Researcher: This site on a DUF370 domain-containing protein from Bacillales mixes greasy side chains, charged groups and strand backbone. A nanobody has to cover the first without leaving the others short of polar partners.

The target is: MYVDVGFSNYVEANKIVTISRPDSSPIRRMAQKAKEEGRYIDLTQGKKTRSVIVSSDQKGTIIIGSAVQTSTIISRLDRARAKYDSASIGEIKTLELIGEGSSEQ

The starting nanobody is: QVQLVESGGGSVQAGGSLRLSCAASGSISSFNQVGWYRQAPGKQRELVAAIYSQGLLSYADFVKGRFTISRDNAKNTVYLQMNSLKPEDTAVYYCKAQNLSPGLGRPLYEYWGQGTQVTVSS

The predicted pose of the binder on its target:
């Protein structure tokens, strides 16, 4: 499940650690350290950074700067989760009529 | 050293589809980033699509939903599904794999394939 983070960029929801506003001192320091370490990915195309996304796996952490507001990314994530849950719930009600179909999840 | 070999290029009519493959001689799951770049005659090489192991999928603006990058770690292969091809997509397409430094100025190691030609006729 992927969340649109602007300009045709997508982040796998299960690997998102945090979504934050860019303007607090701790977040600015984290972003600057990530830039110095080559772990910062600027997806703003020169627009103002509106959100900072921390994403991780076993190989480490990347910090993503997005021009999409934090609240918009969270709303997109919630909608994607609700669509997934509604498809499963709606699929369950529909599957009562079919009888042999598996949940897609 | 890791070797990358592209395949699946060719000539198609506008609106057609191609699937590019990039076979790696080593494990692609060891790389932080794998991706596709292209170079048209007289132009600079440009990003088409990339996968970061940390879950980022990045597409160039000109892709506009027509291409899909994916990978199969078991086969050590990266794919680019290209749909709704346009004459402007005509280029040599290159596979790239790299390890991003986890910090502290360590050098980036990157590997490139030899490229595969894609030609889209109007």
């Amino acid at each position: 499940m992927y969340v649109d983070v602007g300009f045709s960029n997508y982040v796998e929801a299960n690997k998102i650690v945090t979504i934050s506003r860019p303007d607090s001192s701790p977040i600015r320091r984290m972003a600057q350290k990530a830039k110095e370490e080559g772990r910062y990915i600027d997806l703003t195309q020169g627009k103002k950074t509106r959100s900072v996304i921390v994403s991780s796996d076993q190989k480490g952490t990347i910090i993503i700067g997005s021009a999409v507001q934090t609240s918009t990314i969270i709303s997109r994530l919630d909608r994607a989760r609700a669509k997934y849950d509604s498809a499963s719930i709606g699929e369950i009600k529909t599957l009562e009529l079919i009888g042999e179909g598996s949940s897609e999840q | 050293q890791v070797q990358l070999v592209e395949s699946g290029g060719g000539s198609v009519q506008a609106g057609g589809s191609l699937r590019l493959s990039c076979a790696a001689s080593g494990s692609i799951s060891s790389f932080n980033q794998v991706g596709w770049y292209r170079q048209a005659p007289g132009k600079q090489r440009e990003l088409v699509a990339a996968i970061y192991s940390q879950g980022l999928l990045s597409y160039a603006d000109f892709v506009k939903g027509r291409f899909t990058i994916s990978r199969d770690n078991a086969k050590n292969t990266v794919y680019l599904q290209m749909n709704s091809l346009k004459p402007e997509d005509t280029a040599v397409y290159y596979c790239k794999a790299q390890n991003l430094s986890p910090g502290l100025g360590r050098p980036l190691y990157e590997y490139w394939g030899q490229g595969t030609q894609v030609t889209v006729s109007s």

Numbering is sequential along each chain, with no antibody scheme. How do the two meet?

Modeller: Mostly through CDR2. Binder Gly55, Leu57 and Tyr59 pair backbones with target Glu12, Tyr10 and Ser8, while binder Leu56 rests on target Ile41, Leu43 and Ile64. CDR1 reaches the target's Lys59, and CDR3 its Glu37. All structures and outcomes here are computed predictions, untested by experiment.

Researcher: What does Leu100 to Phe do in CDR3?

Modeller: Computed binding goes up, making this mutant the current lead. The leucine has no steady contact, whereas phenylalanine lies against target Arg39 and Ile62, its flat ring probably suiting their aliphatic surfaces. Binder Leu56 also gains target Ile62, and binder Tyr59 moves its backbone hydrogen bond from target Ser8 to Asn9.

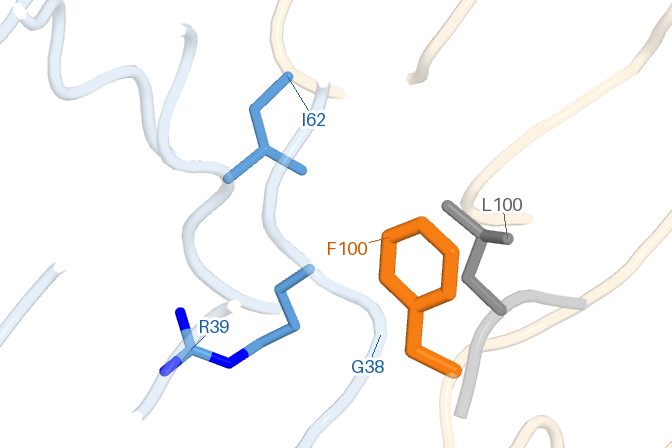
Leu100 to Phe beside target Gly38, Arg39 and Ile62, with the old side chain gray, the new one orange and target residues blue. In every panel, a dashed line is a polar contact in that particular model; the text counts only contacts that most of the models share.

Researcher: And Ser30 to Asp in CDR1, with Tyr52 to Ser and Leu56 to Ile in CDR2?

Modeller: That is predicted to be severely damaging, so the current lead stays. No reliable pose emerges. Ser30 only grazes target Lys59, but Tyr52 and Leu56 together cover target Ile41, Leu43, Ile62 and Ile64. Removing a ring and shifting a branch point may spoil that cover, though the three effects cannot be separated.

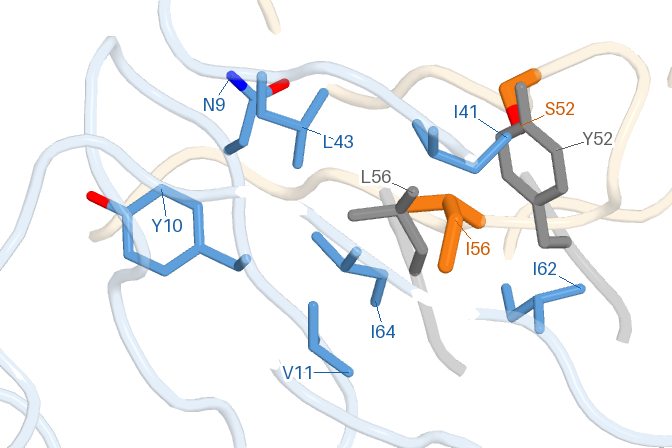
Leu56 to Ile and Tyr52 to Ser near target Ile41, Leu43, Ile62 and Ile64.

Researcher: What about Leu108 to Pro in CDR3?

Modeller: It is predicted to be tolerated, with no real gain, and is not kept. Neither residue has a steady target contact, and the loop apparently accepts proline's restricted backbone here.

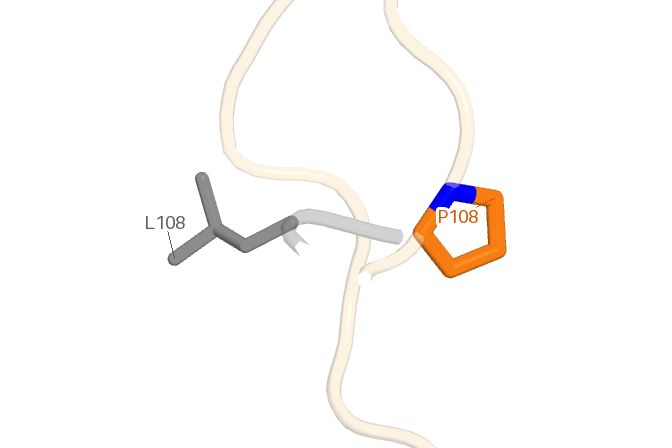
Leu108 to Pro, with the old binder laid onto the new pose and no target residue close enough to draw.

Researcher: How does Ser29 to Leu fare in CDR1?

Modeller: Computed binding holds about level, so serine stays. Both residues hydrogen bond to target Lys59 through their backbone, which may be why the side chain matters little.

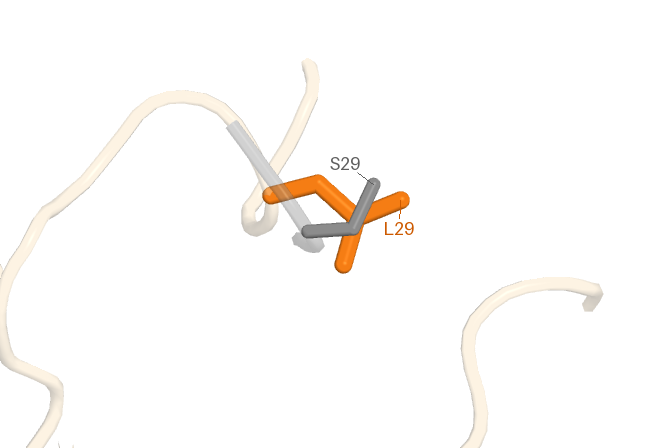
Ser29 to Leu, with no target residue near enough to show.

Researcher: Suppose we combine Asn32 to Asp in CDR1, Ser58 to Asn in CDR2 and Leu108 to Ala in CDR3.

Modeller: The set is predicted to be advantageous, and all three enter the current lead. Asn58 keeps the serine's hydrogen bond to target Asn9, Asp32 only brushes target Lys59 as the asparagine does, and position 108 still has no steady contact. The backbone bond to Lys59 passes from binder Ser29 to Ser30, and binder Gln54 trades packing on target Ser55 and Gly60 for Thr61. An acid near a lysine could help, but no single substitution can be credited.

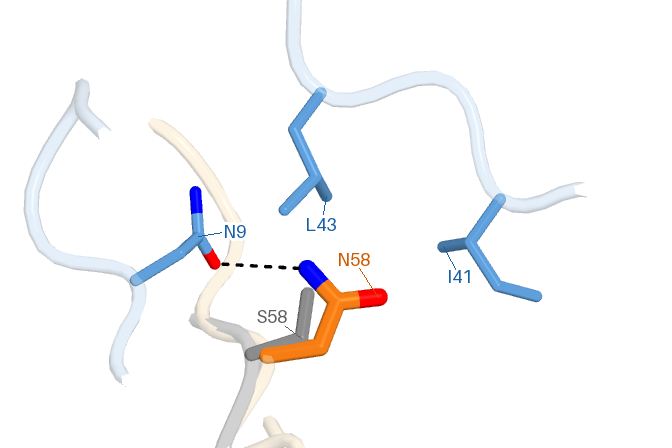
Ser58 to Asn with target Asn9, Ile41 and Leu43.

Researcher: What happens with Gln54 to Tyr in CDR2?

Modeller: Computed binding goes down sharply, and glutamine stays. Tyrosine keeps the backbone bond to target Ser55 and the packing on Ile62, but swaps target Ser56 and Thr61 for Ile41 and Asp57. Binder Tyr52 loses target Ile62, and binder Leu56 loses Ile62 and Ile64, so the ring seems to crowd its neighbours off the hydrophobic patch. A new salt bridge from binder Asp32 to target Lys59 does not compensate.

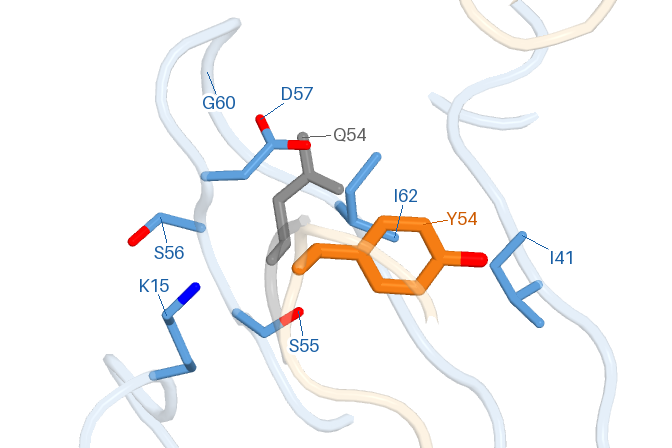
Gln54 to Tyr among target Ile41, Ser55, Ser56, Asp57 and Ile62.

Researcher: And Asn58 to Gly?

Modeller: The substitution is predicted to be highly damaging and is dropped. The complex has no dependable pose. Serine and asparagine both hydrogen bond to target Asn9; glycine has no side chain to offer and may also loosen this stretch of CDR2.

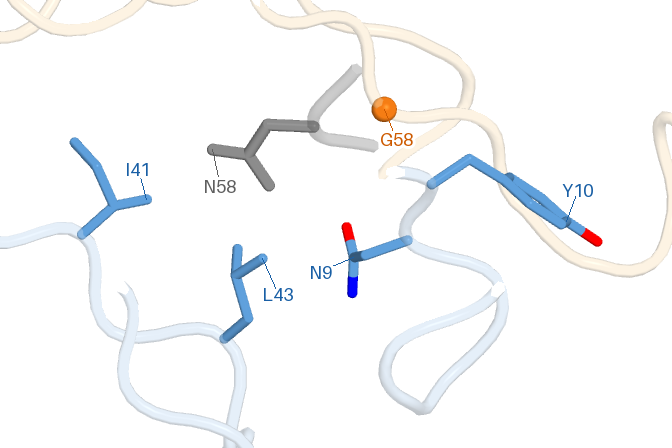
Asn58 to Gly near target Asn9 and Tyr10.

Researcher: What comes of Val34 to Leu in CDR1 with Tyr109 to Thr in CDR3?

Modeller: Computed binding goes up, and the pair joins the current lead. Neither position touches the target steadily before or after, so their contacts do not explain the gain. An indirect effect on loop shape is possible.

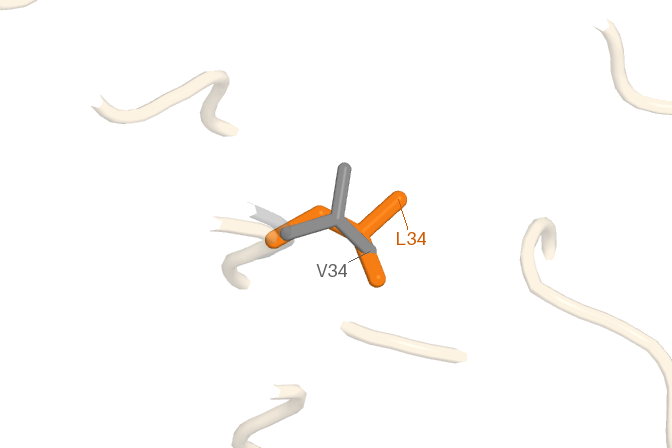
Val34 to Leu, with no target residue within drawing distance.

Researcher: How about methionine twice in CDR2, Gly55 to Met and Leu56 to Met?

Modeller: Down goes computed binding, steeply, and neither is kept. No trustworthy pose remains. In the current lead, Gly55 pairs backbones with target Glu12 and Leu56 sits on the hydrophobic patch. Bulk at the first or a longer, floppier chain at the second could be responsible.

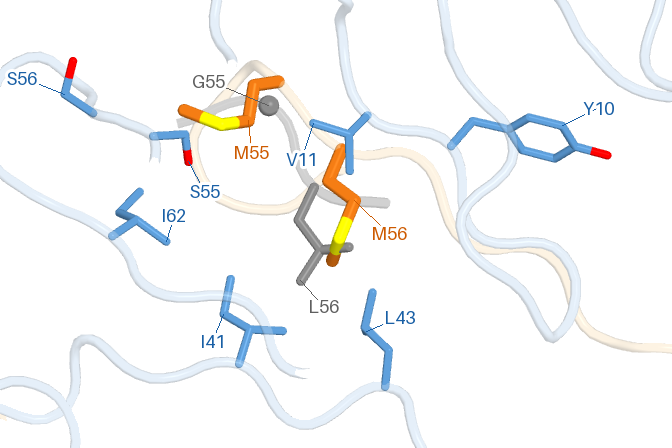
Gly55 to Met and Leu56 to Met near target Val11, Ile41, Leu43 and Ile62.

Researcher: What does Ser101 to Gly do in CDR3?

Modeller: It is predicted to be damaging, so serine remains. In the current lead, Ser101 packs against target Glu37 and shares a backbone hydrogen bond with it. Glycine hardly reaches Glu37, perhaps because the loop becomes more flexible. Binder Asp32 also stops packing on target Lys59, although binder Ser29 regains its backbone bond there.

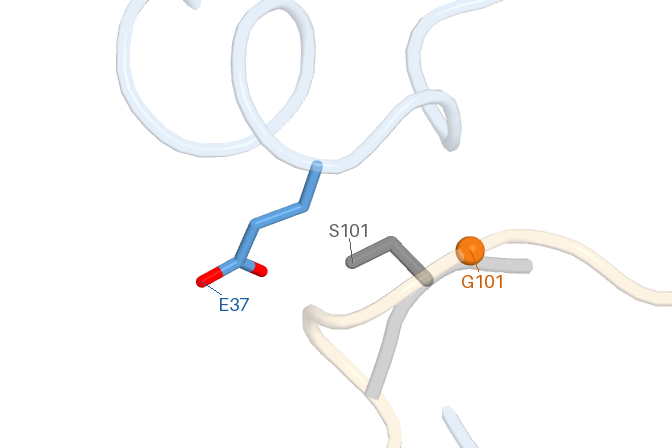
Ser101 to Gly beside target Glu37.

Researcher: And Phe100 to Trp together with Ser101 to Gly?

Modeller: Computed binding goes down a long way, and the mutant is set aside. Tryptophan keeps target Arg39 and Ile62 but loses phenylalanine's contact with Gly38, and Gly101 now has no steady contact. The fall exceeds that for Gly101 alone, suggesting that the larger ring fits poorly, at least beside glycine.

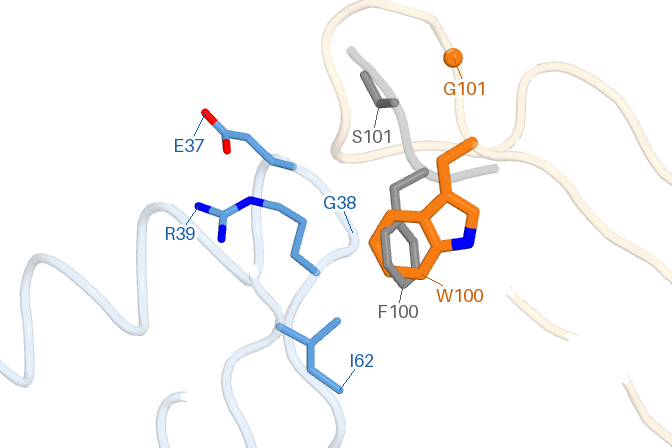
Phe100 to Trp and Ser101 to Gly with target Glu37, Gly38, Arg39 and Ile62.

Researcher: What of Phe31 to Ser in CDR1 with Gly103 to Ala in CDR3?

Modeller: The pair is predicted to be very damaging and goes no further. There is no credible pose, yet Phe31 only skims target Lys59, and Gly103 target Glu37. Such light contacts do not account for the loss; either residue might support its loop's shape.

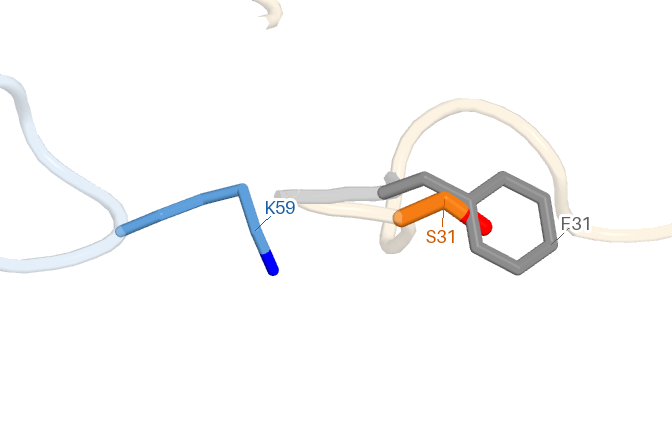
Phe31 to Ser near target Lys59, with the mutant laid onto the earlier design's pose.

Researcher: Take Asp32 to Gly, Tyr59 to Arg and Gly103 to Pro, one in each CDR.

Modeller: Computed binding goes down heavily, leaving the current lead unchanged. Asp32 packs on target Lys59 and forms a salt bridge with it, and glycine gives up both. Binder Arg59 keeps the backbone bond to target Asn9 and adds a bond to the backbone of target Ser8, while Pro103 has no steady contact. Binder Asp61 also loses target Gln45, and binder Phe100 loses target Gly38. The missing charge pair may contribute, but nothing isolates it.

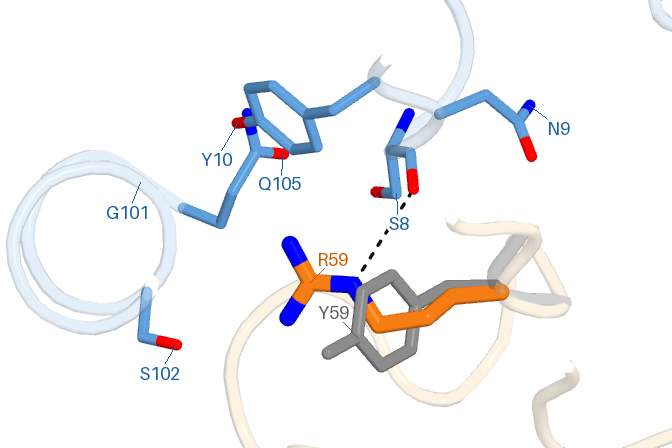
Tyr59 to Arg near target Ser8, Asn9 and Tyr10, with the old binder laid onto the new pose.

Researcher: What about Gly55 to Ser alone?

Modeller: This is predicted to be severely damaging, so glycine stays. The pose that pairs its backbone with target Glu12 is no longer dependable. Given the methionine mutant too, this spot probably needs glycine's backbone angles or lacks room for a side chain.

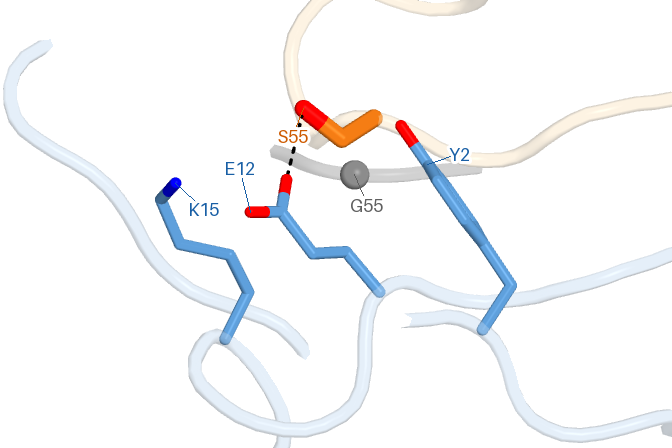
Gly55 to Ser near target Tyr2, Glu12 and Lys15.

Researcher: And Leu56 to Gln?

Modeller: A large drop in computed binding follows, and leucine is retained. No convincing pose forms. A polar amide is presumably a poor partner for target Ile41, Leu43, Ile62 and Ile64. The mutants with isoleucine or methionine here also fare badly, so shape may matter too, although both carry other substitutions.

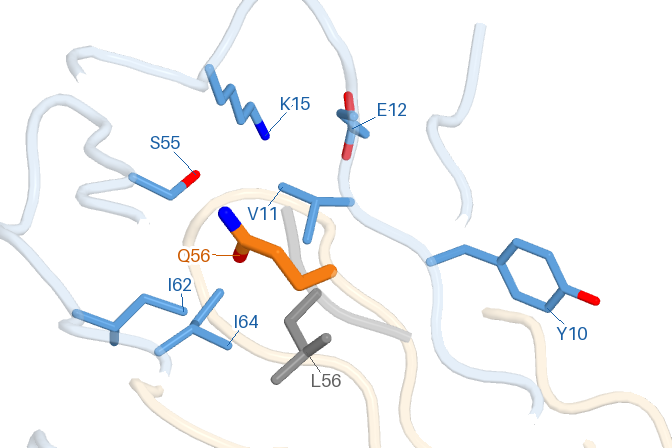
Leu56 to Gln near target Val11, Ile62 and Ile64, with the mutant laid onto the earlier design's pose.

Researcher: How does Ser53 to Pro fare in CDR2?

Modeller: It is predicted to be strongly damaging and is discarded. The pose becomes uncertain. Serine hydrogen bonds to target Asp57 and, through its backbone, to target Lys15. Proline lacks both the hydroxyl and the backbone NH, and may distort the loop.

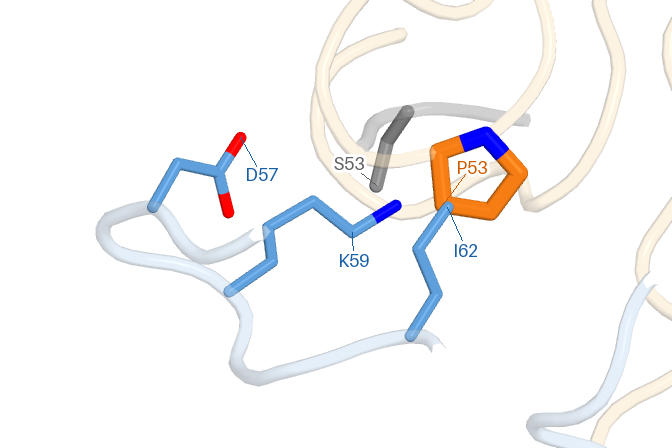
Ser53 to Pro near target Asp57, Lys59 and Ile62.

Researcher: What happens with Ser30 to Met, Leu57 to Tyr and Phe100 to Tyr?

Modeller: Computed binding goes down, and none is adopted. Tyr57 keeps leucine's packing on target Tyr2 and backbone bond with Tyr10, and adds packing on Tyr10. However, Met30 loses the backbone bond to target Lys59, which binder Ser29 takes up. Tyr100 trades packing on target Gly38, Arg39 and Ile62 for a hydrogen bond to the Gly38 backbone, and binder Ser101 stops packing on target Glu37. The lost CDR3 packing is a plausible cause, though unproven.

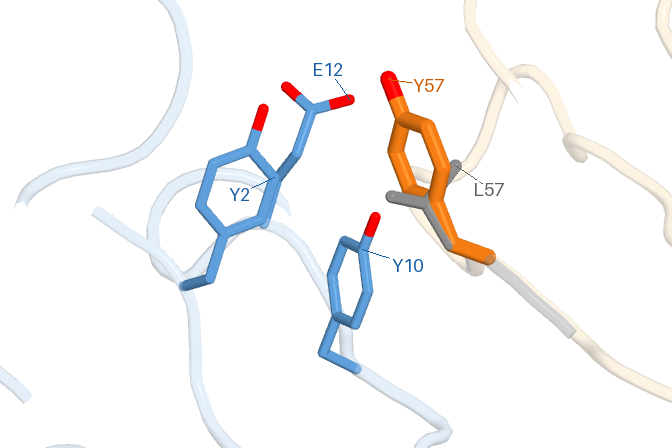
Leu57 to Tyr beside target Tyr2, Tyr10 and Glu12.

Researcher: Which design is best overall?

Modeller: The current lead, carrying Asn32 to Asp, Val34 to Leu, Ser58 to Asn, Leu100 to Phe, Leu108 to Ala and Tyr109 to Thr. Its computed binding is far above the starting nanobody's, and its interface is predicted with confidence.

Its sequence is: QVQLVESGGGSVQAGGSLRLSCAASGSISSFDQLGWYRQAPGKQRELVAAIYSQGLLNYADFVKGRFTISRDNAKNTVYLQMNSLKPEDTAVYYCKAQNFSPGLGRPATEYWGQGTQVTVSS

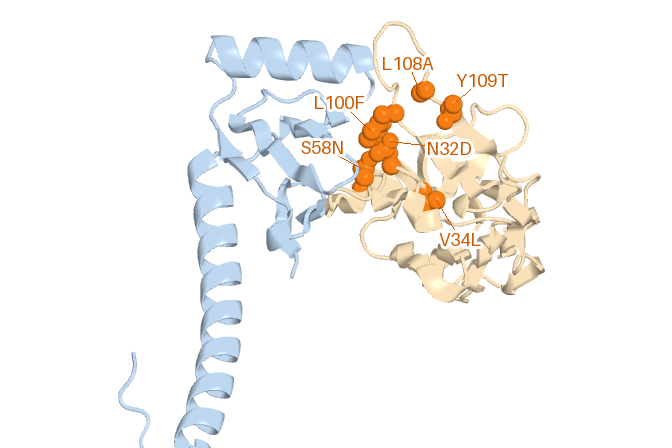
The whole final complex, with the target pale blue, the binder pale orange and side chains that differ from the start as orange spheres.

Researcher: So what does this target want from a binder?

Modeller: The predictions favor a CDR2 that pairs backbones with the target strand from Asn9 to Glu12, with glycine at binder position 55. They favor binder Leu56 and Tyr52 over the target's isoleucine-rich patch, a slender Gln54 beside them, and small hydrogen bonding side chains at binder positions 53 and 58, facing target Asp57 and Asn9.

In CDR3, they favor Phe100 against target Arg39 and Ile62, and Ser101 against target Glu37. Binder Asp32 complements target Lys59, although its own contribution is not isolated. Binder positions 29 and 108 appear permissive.

The things to avoid in the binder are a side chain at 55, a polar one at 56, a bulky ring at 54, proline at 53, and glycine at 58 or 101.